# A nanobody against the acetyltransferase EpsM

The starting design was a 120-residue nanobody that lay across a mostly loop-built surface of the acetyltransferase EpsM from Cytophagales, touching it with all three CDRs and part of its framework. Every structure and outcome here was computed, and none has been checked by experiment.

Target sequence: MILYGASGHAKVIISCLQAGGLSVTAVFDDDLSKTEISGIKVIGPYQSRAHASEPLIIAIGDNQIRRRIAAGITHTFGIAVHPSALVDKTVIIGEGTVIMHRAVVQADTSLGKHVIINTTASIDHDCRIGDFVHIAPGVVLCGNVQVGENTLIGVGSAVVPNITIGKNCLLTAGCVVTQNVPDGSVVRGNPARIVSNL

Starting nanobody: EVQLVESGGGLVQAGGSLRLSCAASGFTVSTYTMTWYRQAPGKEREWVAAINTDGLTDYADSVKGRFTISRDNSKNTVYLQMNSLKPEDTAVYYCNVGVYIAPYRLERYWGQGTQVTVSS

Backbone model:
Amino acid sequence: MILYGASGHAKVIISCLQAGGLSVTAVFDDDLSKTEISGIKVIGPYQSRAHASEPLIIAIGDNQIRRRIAAGITHTFGIAVHPSALVDKTVIIGEGTVIMHRAVVQADTSLGKHVIINTTASIDHDCRIGDFVHIAPGVVLCGNVQVGENTLIGVGSAVVPNITIGKNCLLTAGCVVTQNVPDGSVVRGNPARIVSNL
Amino acid sequence: EVQLVESGGGLVQAGGSLRLSCAASGFTVSTYTMTWYRQAPGKEREWVAAINTDGLTDYADSVKGRFTISRDNSKNTVYLQMNSLKPEDTAVYYCNVGVYIAPYRLERYWGQGTQVTVSS
């Protein structure tokens, strides 16, 4: 496994992979001053030929940056799931997706490409999570929730059943979402309300 | 039942051209990165070219400007157009894909290869 990005997020992904018995061979980063992260060599900027047969995970938390980087990569994308995560066998997991420590993903949920299911997040049955979504730590999604691509659901937020959250949304930390959220919304509070557009 | 079948290799004089094909079955070529490798006698297998799911291409320095990777999604096939061939391009050419056969299990598949021989 190869990572792109020698960040704090990369440390958590390395931890996930190593706990699952997977090796991390190297990390790409554009910052030439970085030489090592978590005992793993940082080998400089991205090169398609370097370790080309190994899968790659983009270790960048920002959804738009992660999307832009993905478009420039020719490695096969990997998947990381921490052994303490509880992922139902019916779940579909897109390439590049990471599922962190003690996350729960329930039956018939689908996860898109390059999704972050962060520490202790809980996603119930029949959810549909779009590409490049970030489900931050401690988020709870109830059953039959849809989340459009590129959306960030902020730490500790809760979403009631049967809600549709649009594309390119920002839900700030601690939201309680009880109504559908249109594309491009910034949402906060309990109960959550739209406070601006992106 | 992922399978890759390379074809289009042969004997060609230096400066000539060949087009390799990689016919895929058991998966859709547009949903995975597809890669060409080559192996000359007594050498390690080397990466040649790749095409990602968005259609981005990249090439080894030794073949840049001479080789073009492409795909035809209607035929589920990947191509390598090889122009201005050199004796150093003599190798067995393989296509390759990594496919998830389980939620977390990536398997790599190789074709049987096609021989390219460039005579001086």
């Amino acid at each position: 496994m190869i990572l792109y990005g020698a960040s704090g997020h990369a440390k958590v992904i390395i931890s996930c992979l190593q706990a699952g018995g997977l090796s991390v061979t190297a990390v790409f980063d554009d910052d030439l001053s970085k030489t090592e992260i978590s005992g793993i060599k940082v080998i400089g900027p991205y090169q398609s030929r370097a370790h080309a047969s190994e899968p790659l995970i983009i270790a960048i938390g920002d959804n738009q940056i992660r999307r832009r980087i993905a478009a420039g990569i020719t490695h096969t994308f990997g998947i990381a799931v921490h052994p303490s995560a509880l992922v139902d066998k019916t779940v579909i997991i897109g390439e590049g997706t990471v599922i962190m420590h003690r996350a729960v993903v329930q039956a018939d949920t689908s996860l898109g490409k390059h999704v972050i299911i962060n520490t202790t997040a809980s996603i119930d049955h029949d959810c549909r999570i779009g590409d490049f979504v970030h489900i931050a730590p401690g988020v709870v999604l109830c059953g039959n929730v849809q989340v459009g691509e590129n959306t960030l659901i902020g730490v500790g937020s809760a979403v009631v059943p049967n809600i549709t959250i649009g594309k390119n949304c920002l839900l700030t930390a601690g939201c309680v979402v009880t109504q559908n959220v249109p594309d491009g919304s910034v949402v906060r509070g309990n109960p959550a309300r739209i406070v601006s557009n992106l | 039942e992922v399978q890759l079948v390379e074809s289009g290799g042969g004997l060609v004089q230096a400066g000539g051209s060949l087009r390799l094909s990689c016919a895929a079955s058991g998966f859709t070529v547009s949903t995975y990165t597809m890669t060409w490798y080559r192996q000359a006698p007594g050498k390690e297998r080397e990466w040649v070219a790749a095409i990602n799911t968005d259609g981005l291409t990249d090439y080894a320095d030794s073949v840049k400007g001479r080789f073009t990777i492409s795909r035809d999604n209607s035929k589920n096939t990947v191509y390598l157009q090889m122009n201005s061939l050199k004796p150093e391009d003599t190798a067995v050419y393989y296509c390759n894909v990594g496919v998830y056969i389980a939620p977390y299990r990536l398997e790599r598949y190789w074709g049987q290869g096609t021989q390219v021989t460039v005579s001086s």

Residues are numbered sequentially along each chain, not by an antibody scheme. In the middle of the site, binder T33, A50 and N52 surrounded target T74. N52 also hydrogen-bonded to the backbone of target A71 and I73, at the end of a helix, while binder L56 rested on target G72. To one side, framework W47 covered target S48, R49 and A52, and binder D58 hydrogen-bonded to target S48.

CDR3 supplied the rest. Its Y100 hydrogen-bonded to the backbone of target F77 and I79, Y104 lay against target V81 and I93, L106 against target P55 and T76, and R108 reached the backbone of target S53. Each mutant was built on the current lead, initially this design, and compared with it.

## The target backbone from A71 to I79

For predicted binding to the target, N52H was very harmful. The mutant could not be placed reliably, so its contacts are unknown. The binder's asparagine had made backbone hydrogen bonds to target A71 and I73, and a larger, stiffer imidazole probably could not reproduce that geometry.

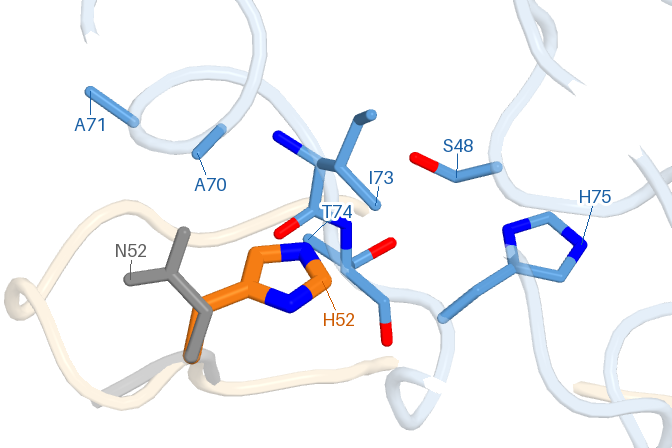
N52H laid onto the earlier pose near target A71, I73 and T74, with the old side chain gray, the new one orange and target residues blue. In every panel, a dashed line is a polar contact in that particular model; only those that persist from model to model count as bonds in the text.

Carrying N52G and Y100L, the binder was greatly impaired in predicted binding, again without a dependable pose. Neither glycine nor leucine has a side chain that can hydrogen-bond, so the links to target A71 and I73 and to target F77 and I79 were both at risk. Either edit could have been responsible.

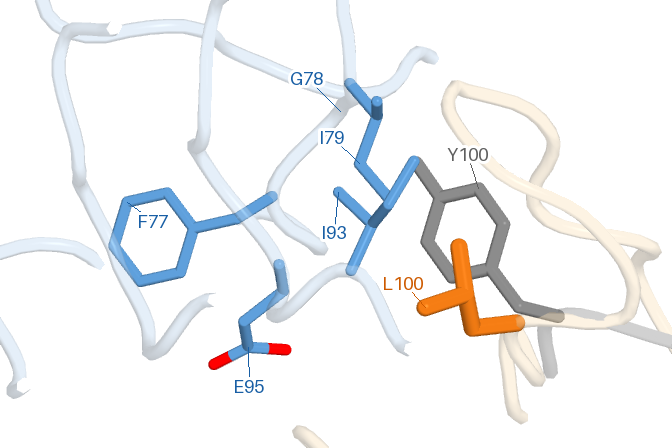
Y100L laid onto the earlier pose, beside target F77, G78 and I79.

Modelled binding, given T33Y and Y100A, dropped steeply, and the docking was uncertain. Tyrosine may have been too large for the binder threonine's place against target T74, while alanine removed the ring that had lain along target G78 and I79. The two effects could not be separated.

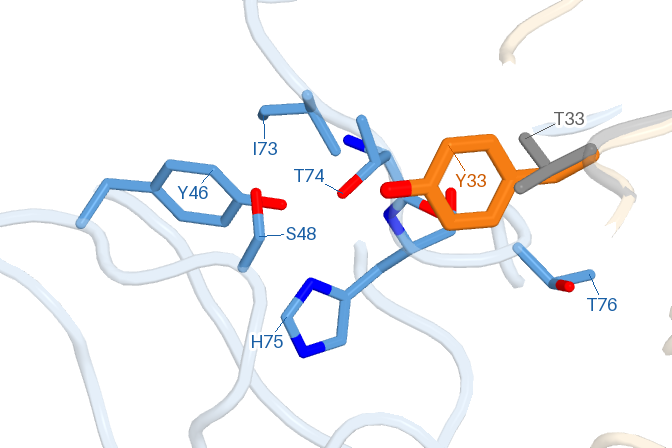
T33Y laid onto the earlier pose, beside target T74, H75 and T76.

## The flanks at target G72 and S53

The mutant with L56I and R108N was predicted to bind about as well as the current lead, and was not kept. Binder I56 only grazed target A71 and T74, where leucine had rested on G72, and binder N108 preserved the hydrogen bond to the target S53 backbone. Binder T33 gained a backbone hydrogen bond to target T74, while A50 lost its contact and N52 and Y100 lost their bonds to target A71 and I79, respectively. Some reshuffling was apparently tolerated.

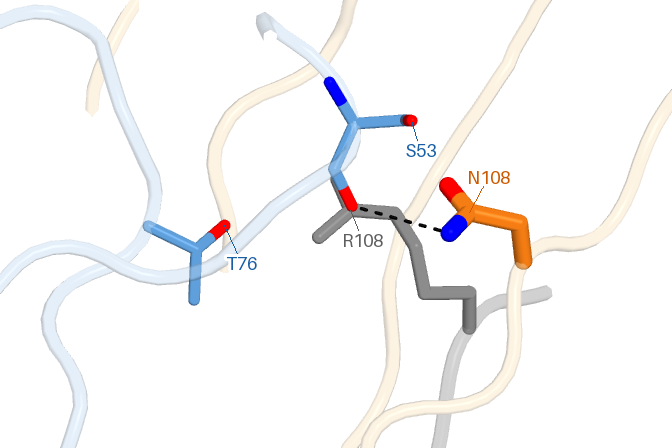
R108N with target S53 and T76.

With G98F present, the binder's hold was expected to loosen greatly. Phenylalanine settled against target T76, which glycine had hardly reached, and new contacts appeared elsewhere, including a salt bridge from binder D61 to target R49. But binder T33 and A50 came away from target T74, and W47 from target S48. I read this as a ring making room for itself at the expense of the central fit.

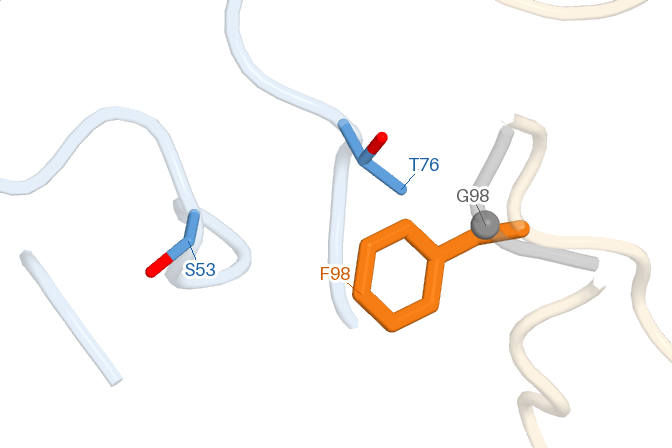
G98F with target S53 and T76.

## Binder CDR2 and the surface from target A71 to T76

Binding was modelled for N52F, which hurt it badly and left no trustworthy pose. A phenyl ring cannot replace the amide's hydrogen bonds to target A71 and I73, and it probably also crowded target T74.

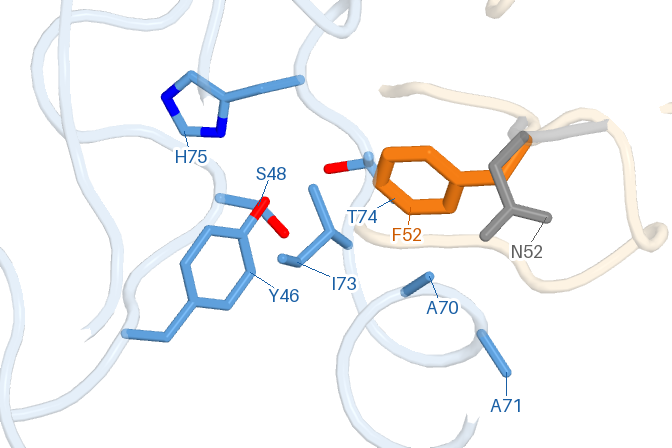
N52F laid onto the earlier pose, beside target A71, I73 and T74.

The pair T33S and G98Y was also very harmful to predicted binding, with no reliable placement. Serine lacks the methyl group that binder T33 could offer target T74, and tyrosine put another ring at binder position 98. The phenylalanine result makes that ring a plausible culprit, though serine was not cleared.

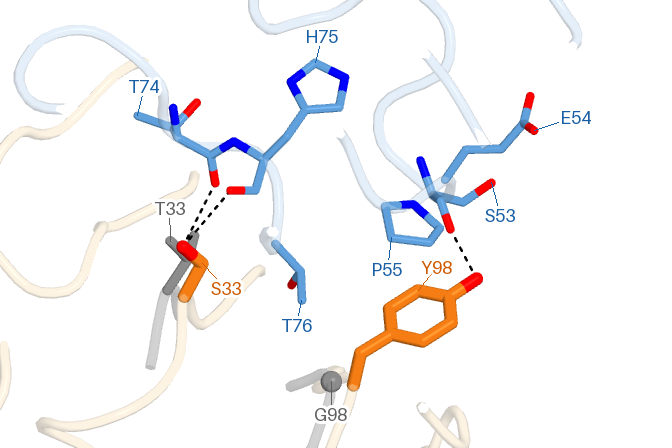
T33S and G98Y with target S53, T74, H75 and T76.

Carrying N52W, the binder fell far behind the current lead in predicted binding, and its pose was unresolved. Indole can donate a hydrogen bond, but it is far bulkier than an amide. With histidine and phenylalanine faring similarly, binder position 52 seemed to need a compact polar group against the target backbone.

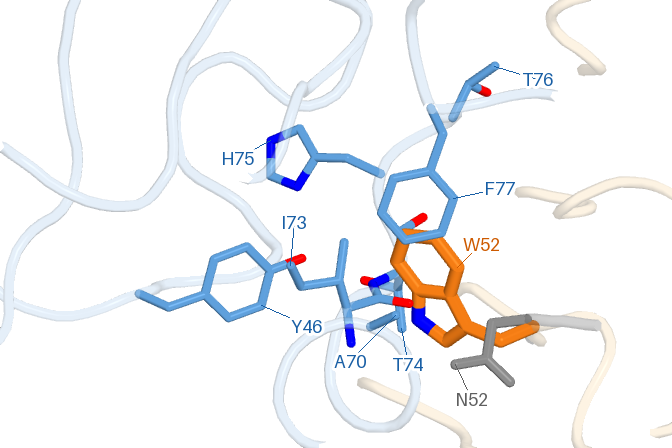
N52W laid onto the earlier pose, beside target I73, T74 and H75.

Computed binding, given A50Y, dropped sharply, and no convincing complex emerged. The binder's alanine had touched target T74 with just a methyl group, so there was probably no room for a tyrosine.

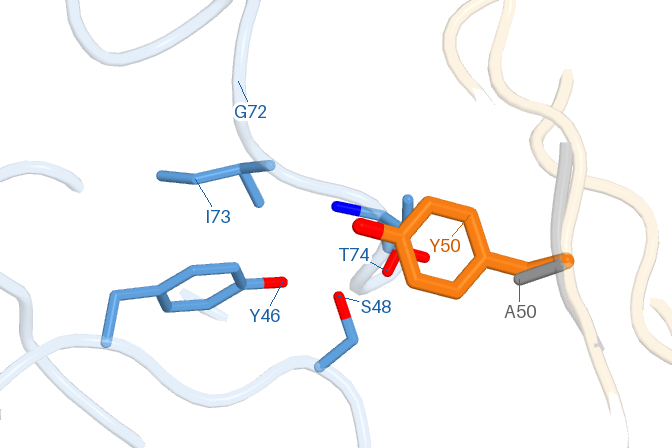
A50Y laid onto the earlier pose, beside target G72, I73 and T74.

The D54Y mutant was predicted to bind better, and it became the current lead. The binder's aspartate had only brushed target A71, whereas tyrosine lay against it. A ring suits an alanine's nonpolar surface better than a carboxylate does, and this peripheral position presumably had space for one.

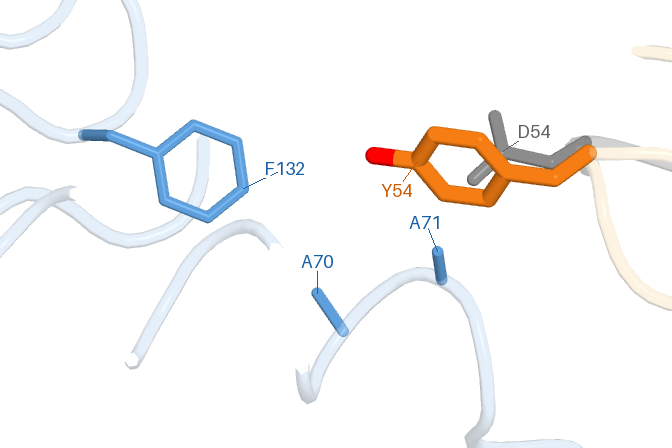
D54Y with target A70, A71 and F132.

## The target T74–T76 loop and its neighbour S53

With T33P and G98K present, the modelled hold tightened, and both edits were carried forward alongside Y54. Binder P33 spread across target T74, H75 and T76, where threonine had met only T74. Binder K98 lay against target S53 and T76 and hydrogen-bonded to the backbone of target A52, while binder R108 lost a hydrogen bond it had made to target T76 in the preceding lead. A compact ring and a flexible chain may each have filled space without crowding, but neither could be credited alone.

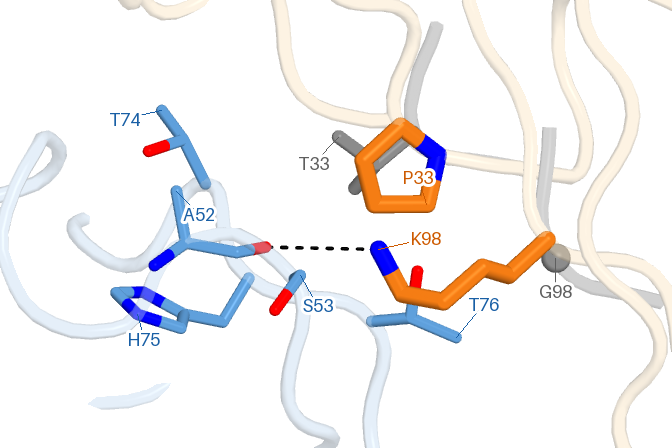
T33P and G98K with target A52, S53, T74, H75 and T76.

Binding was computed for R108P, which helped it, so this mutant became the current lead. The binder's arginine had hydrogen-bonded to the target S53 backbone, and proline made no lasting contact at all. The contacts do not explain the gain, although proline may have steadied the base of CDR3.

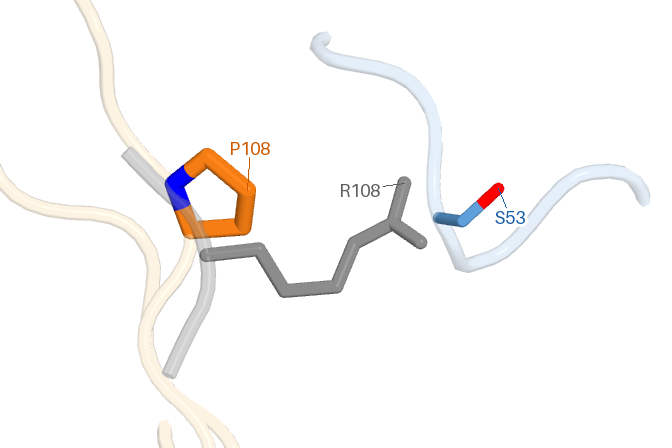
R108P with target S53.

## Binder CDR2 and CDR3 on either side of target T74

For predicted binding, L56G was harmful. The binder lost its cover over target G72, leaving a glycine that just skimmed target T74, and binder Y100 lost its hydrogen bond to target I79. Since isoleucine had been tolerated in an earlier pair, some hydrophobic bulk seemed useful here.

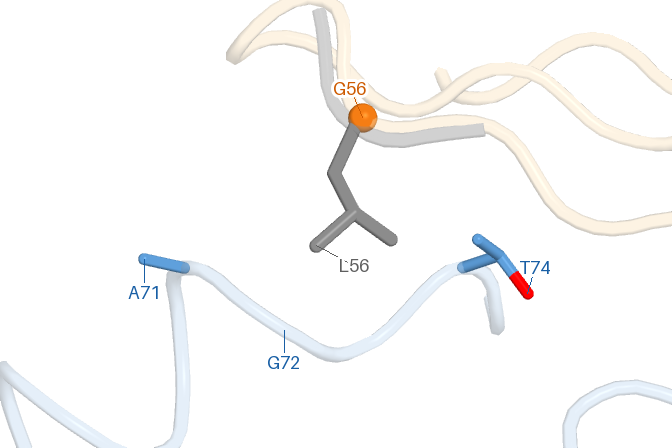
L56G with target A71, G72 and T74.

Carrying T31P and L106F, the binder was severely impaired in modelled binding. Binder position 31 remained at the fringe of target E95. Binder F106 kept the leucine's contact with target P55 but lost T76, and the bond from binder Y100 to target I79 disappeared. The flat ring may have fitted poorly, though proline could also have distorted CDR1.

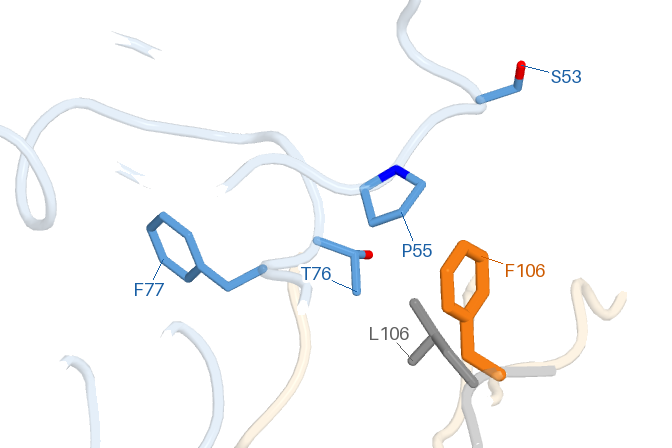
L106F with target S53, P55, T76 and F77.

Predicted binding, given K98S, stayed about level, and the current lead kept its lysine. Binder S98 still touched target T76 but no longer reached S53. The lysine's charge and length therefore seemed dispensable, which hints, without proving it, that P33 mattered more in the earlier pair.

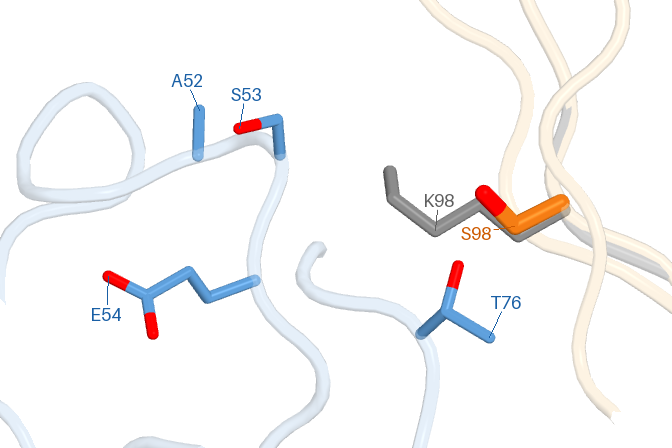
K98S with target A52, S53 and T76.

The mutant with Y54D and K98W was predicted to bind far worse. Restoring the binder's aspartate gave up the close contact with target A71, undoing an earlier gain. Binder W98 added a contact with target P55 and a hydrogen bond to the target S53 backbone, while binder Y100 lost its bond to target I79. The tryptophan's share is unknown, but every mutant with a ring at binder position 98 had fared badly.

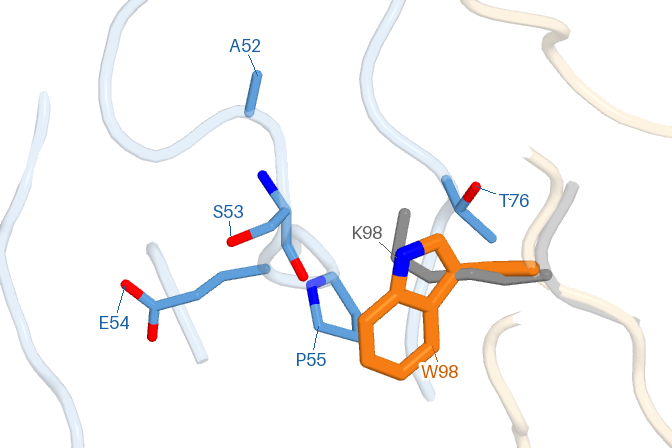
K98W with target S53, P55 and T76.

With L106H present, the predicted hold loosened. Binder H106 retained target T76 but lost P55. Binder P33 also left target H75, and Y100 lost its bonds to both target F77 and I79. Leucine had spanned P55 and T76, whereas histidine and phenylalanine each managed only one, suggesting that its branched aliphatic shape mattered.

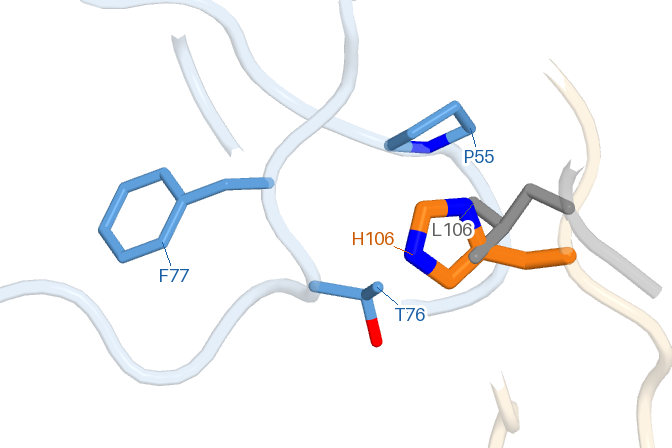
L106H with target P55, T76 and F77.

Binding was modelled for P33N with L56S, and the pair hurt it greatly. Binder N33 hydrogen-bonded to the backbone of target T74 and H75, but its close packing shrank to T74 alone. Binder S56 traded the contact with target G72 for a backbone hydrogen bond to target A71. Binder Y54 also reached target A70, and binder D61 formed a salt bridge with target R49. The new polar bonds apparently did not repay the lost nonpolar contact, though the blame could not be divided.

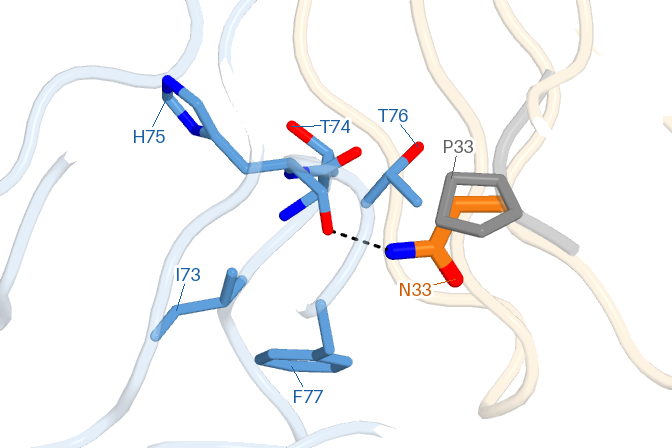
P33N with target T74, H75 and T76.

## The final complex

The best design carried T33P, D54Y, G98K and R108P. It was predicted to bind far better than the start, with a confidently modelled interface.

Final nanobody: EVQLVESGGGLVQAGGSLRLSCAASGFTVSTYPMTWYRQAPGKEREWVAAINTYGLTDYADSVKGRFTISRDNSKNTVYLQMNSLKPEDTAVYYCNVKVYIAPYRLEPYWGQGTQVTVSS

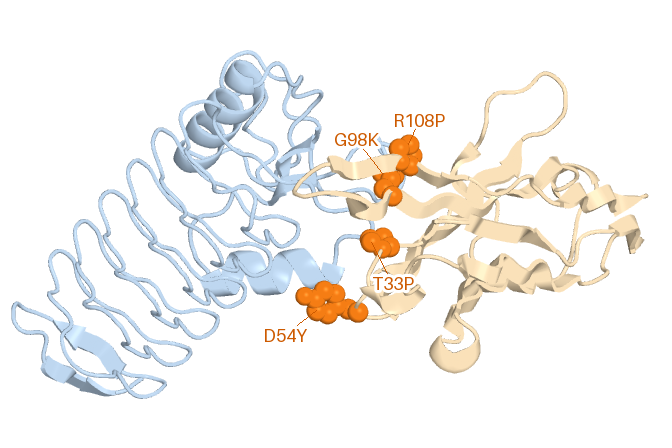
The whole final complex, with the target pale blue, the binder pale orange and the side chains that differ from the start as orange spheres.

## What this target wants from a binder

The predictions favored a compact centre around target T74: alanine at binder position 50, asparagine at 52 to meet the backbone of target A71 and I73, and proline at 33, although that proline was never tested alone. Outside this centre they favored nonpolar cover, with binder Y54 on target A71, an aliphatic residue at 56 beside target G72, and L106 spanning target P55 and T76. Lysine and serine served about equally at binder position 98, and proline was preferred to arginine at 108 despite making no steady contact.

Binder Y100 looked worth keeping for its hydrogen bonds to target F77 and I79, though it was only replaced in pairs. Binder W47, D58 and Y104 held the outer parts of the site but were never varied.

The predictions argued against aromatic rings at binder positions 50, 52 and 98, and probably at 106, and against stripping the side chain from 56. Extra hydrogen bonds or a salt bridge did not rescue mutants that had lost their close fit along target G72 to T76.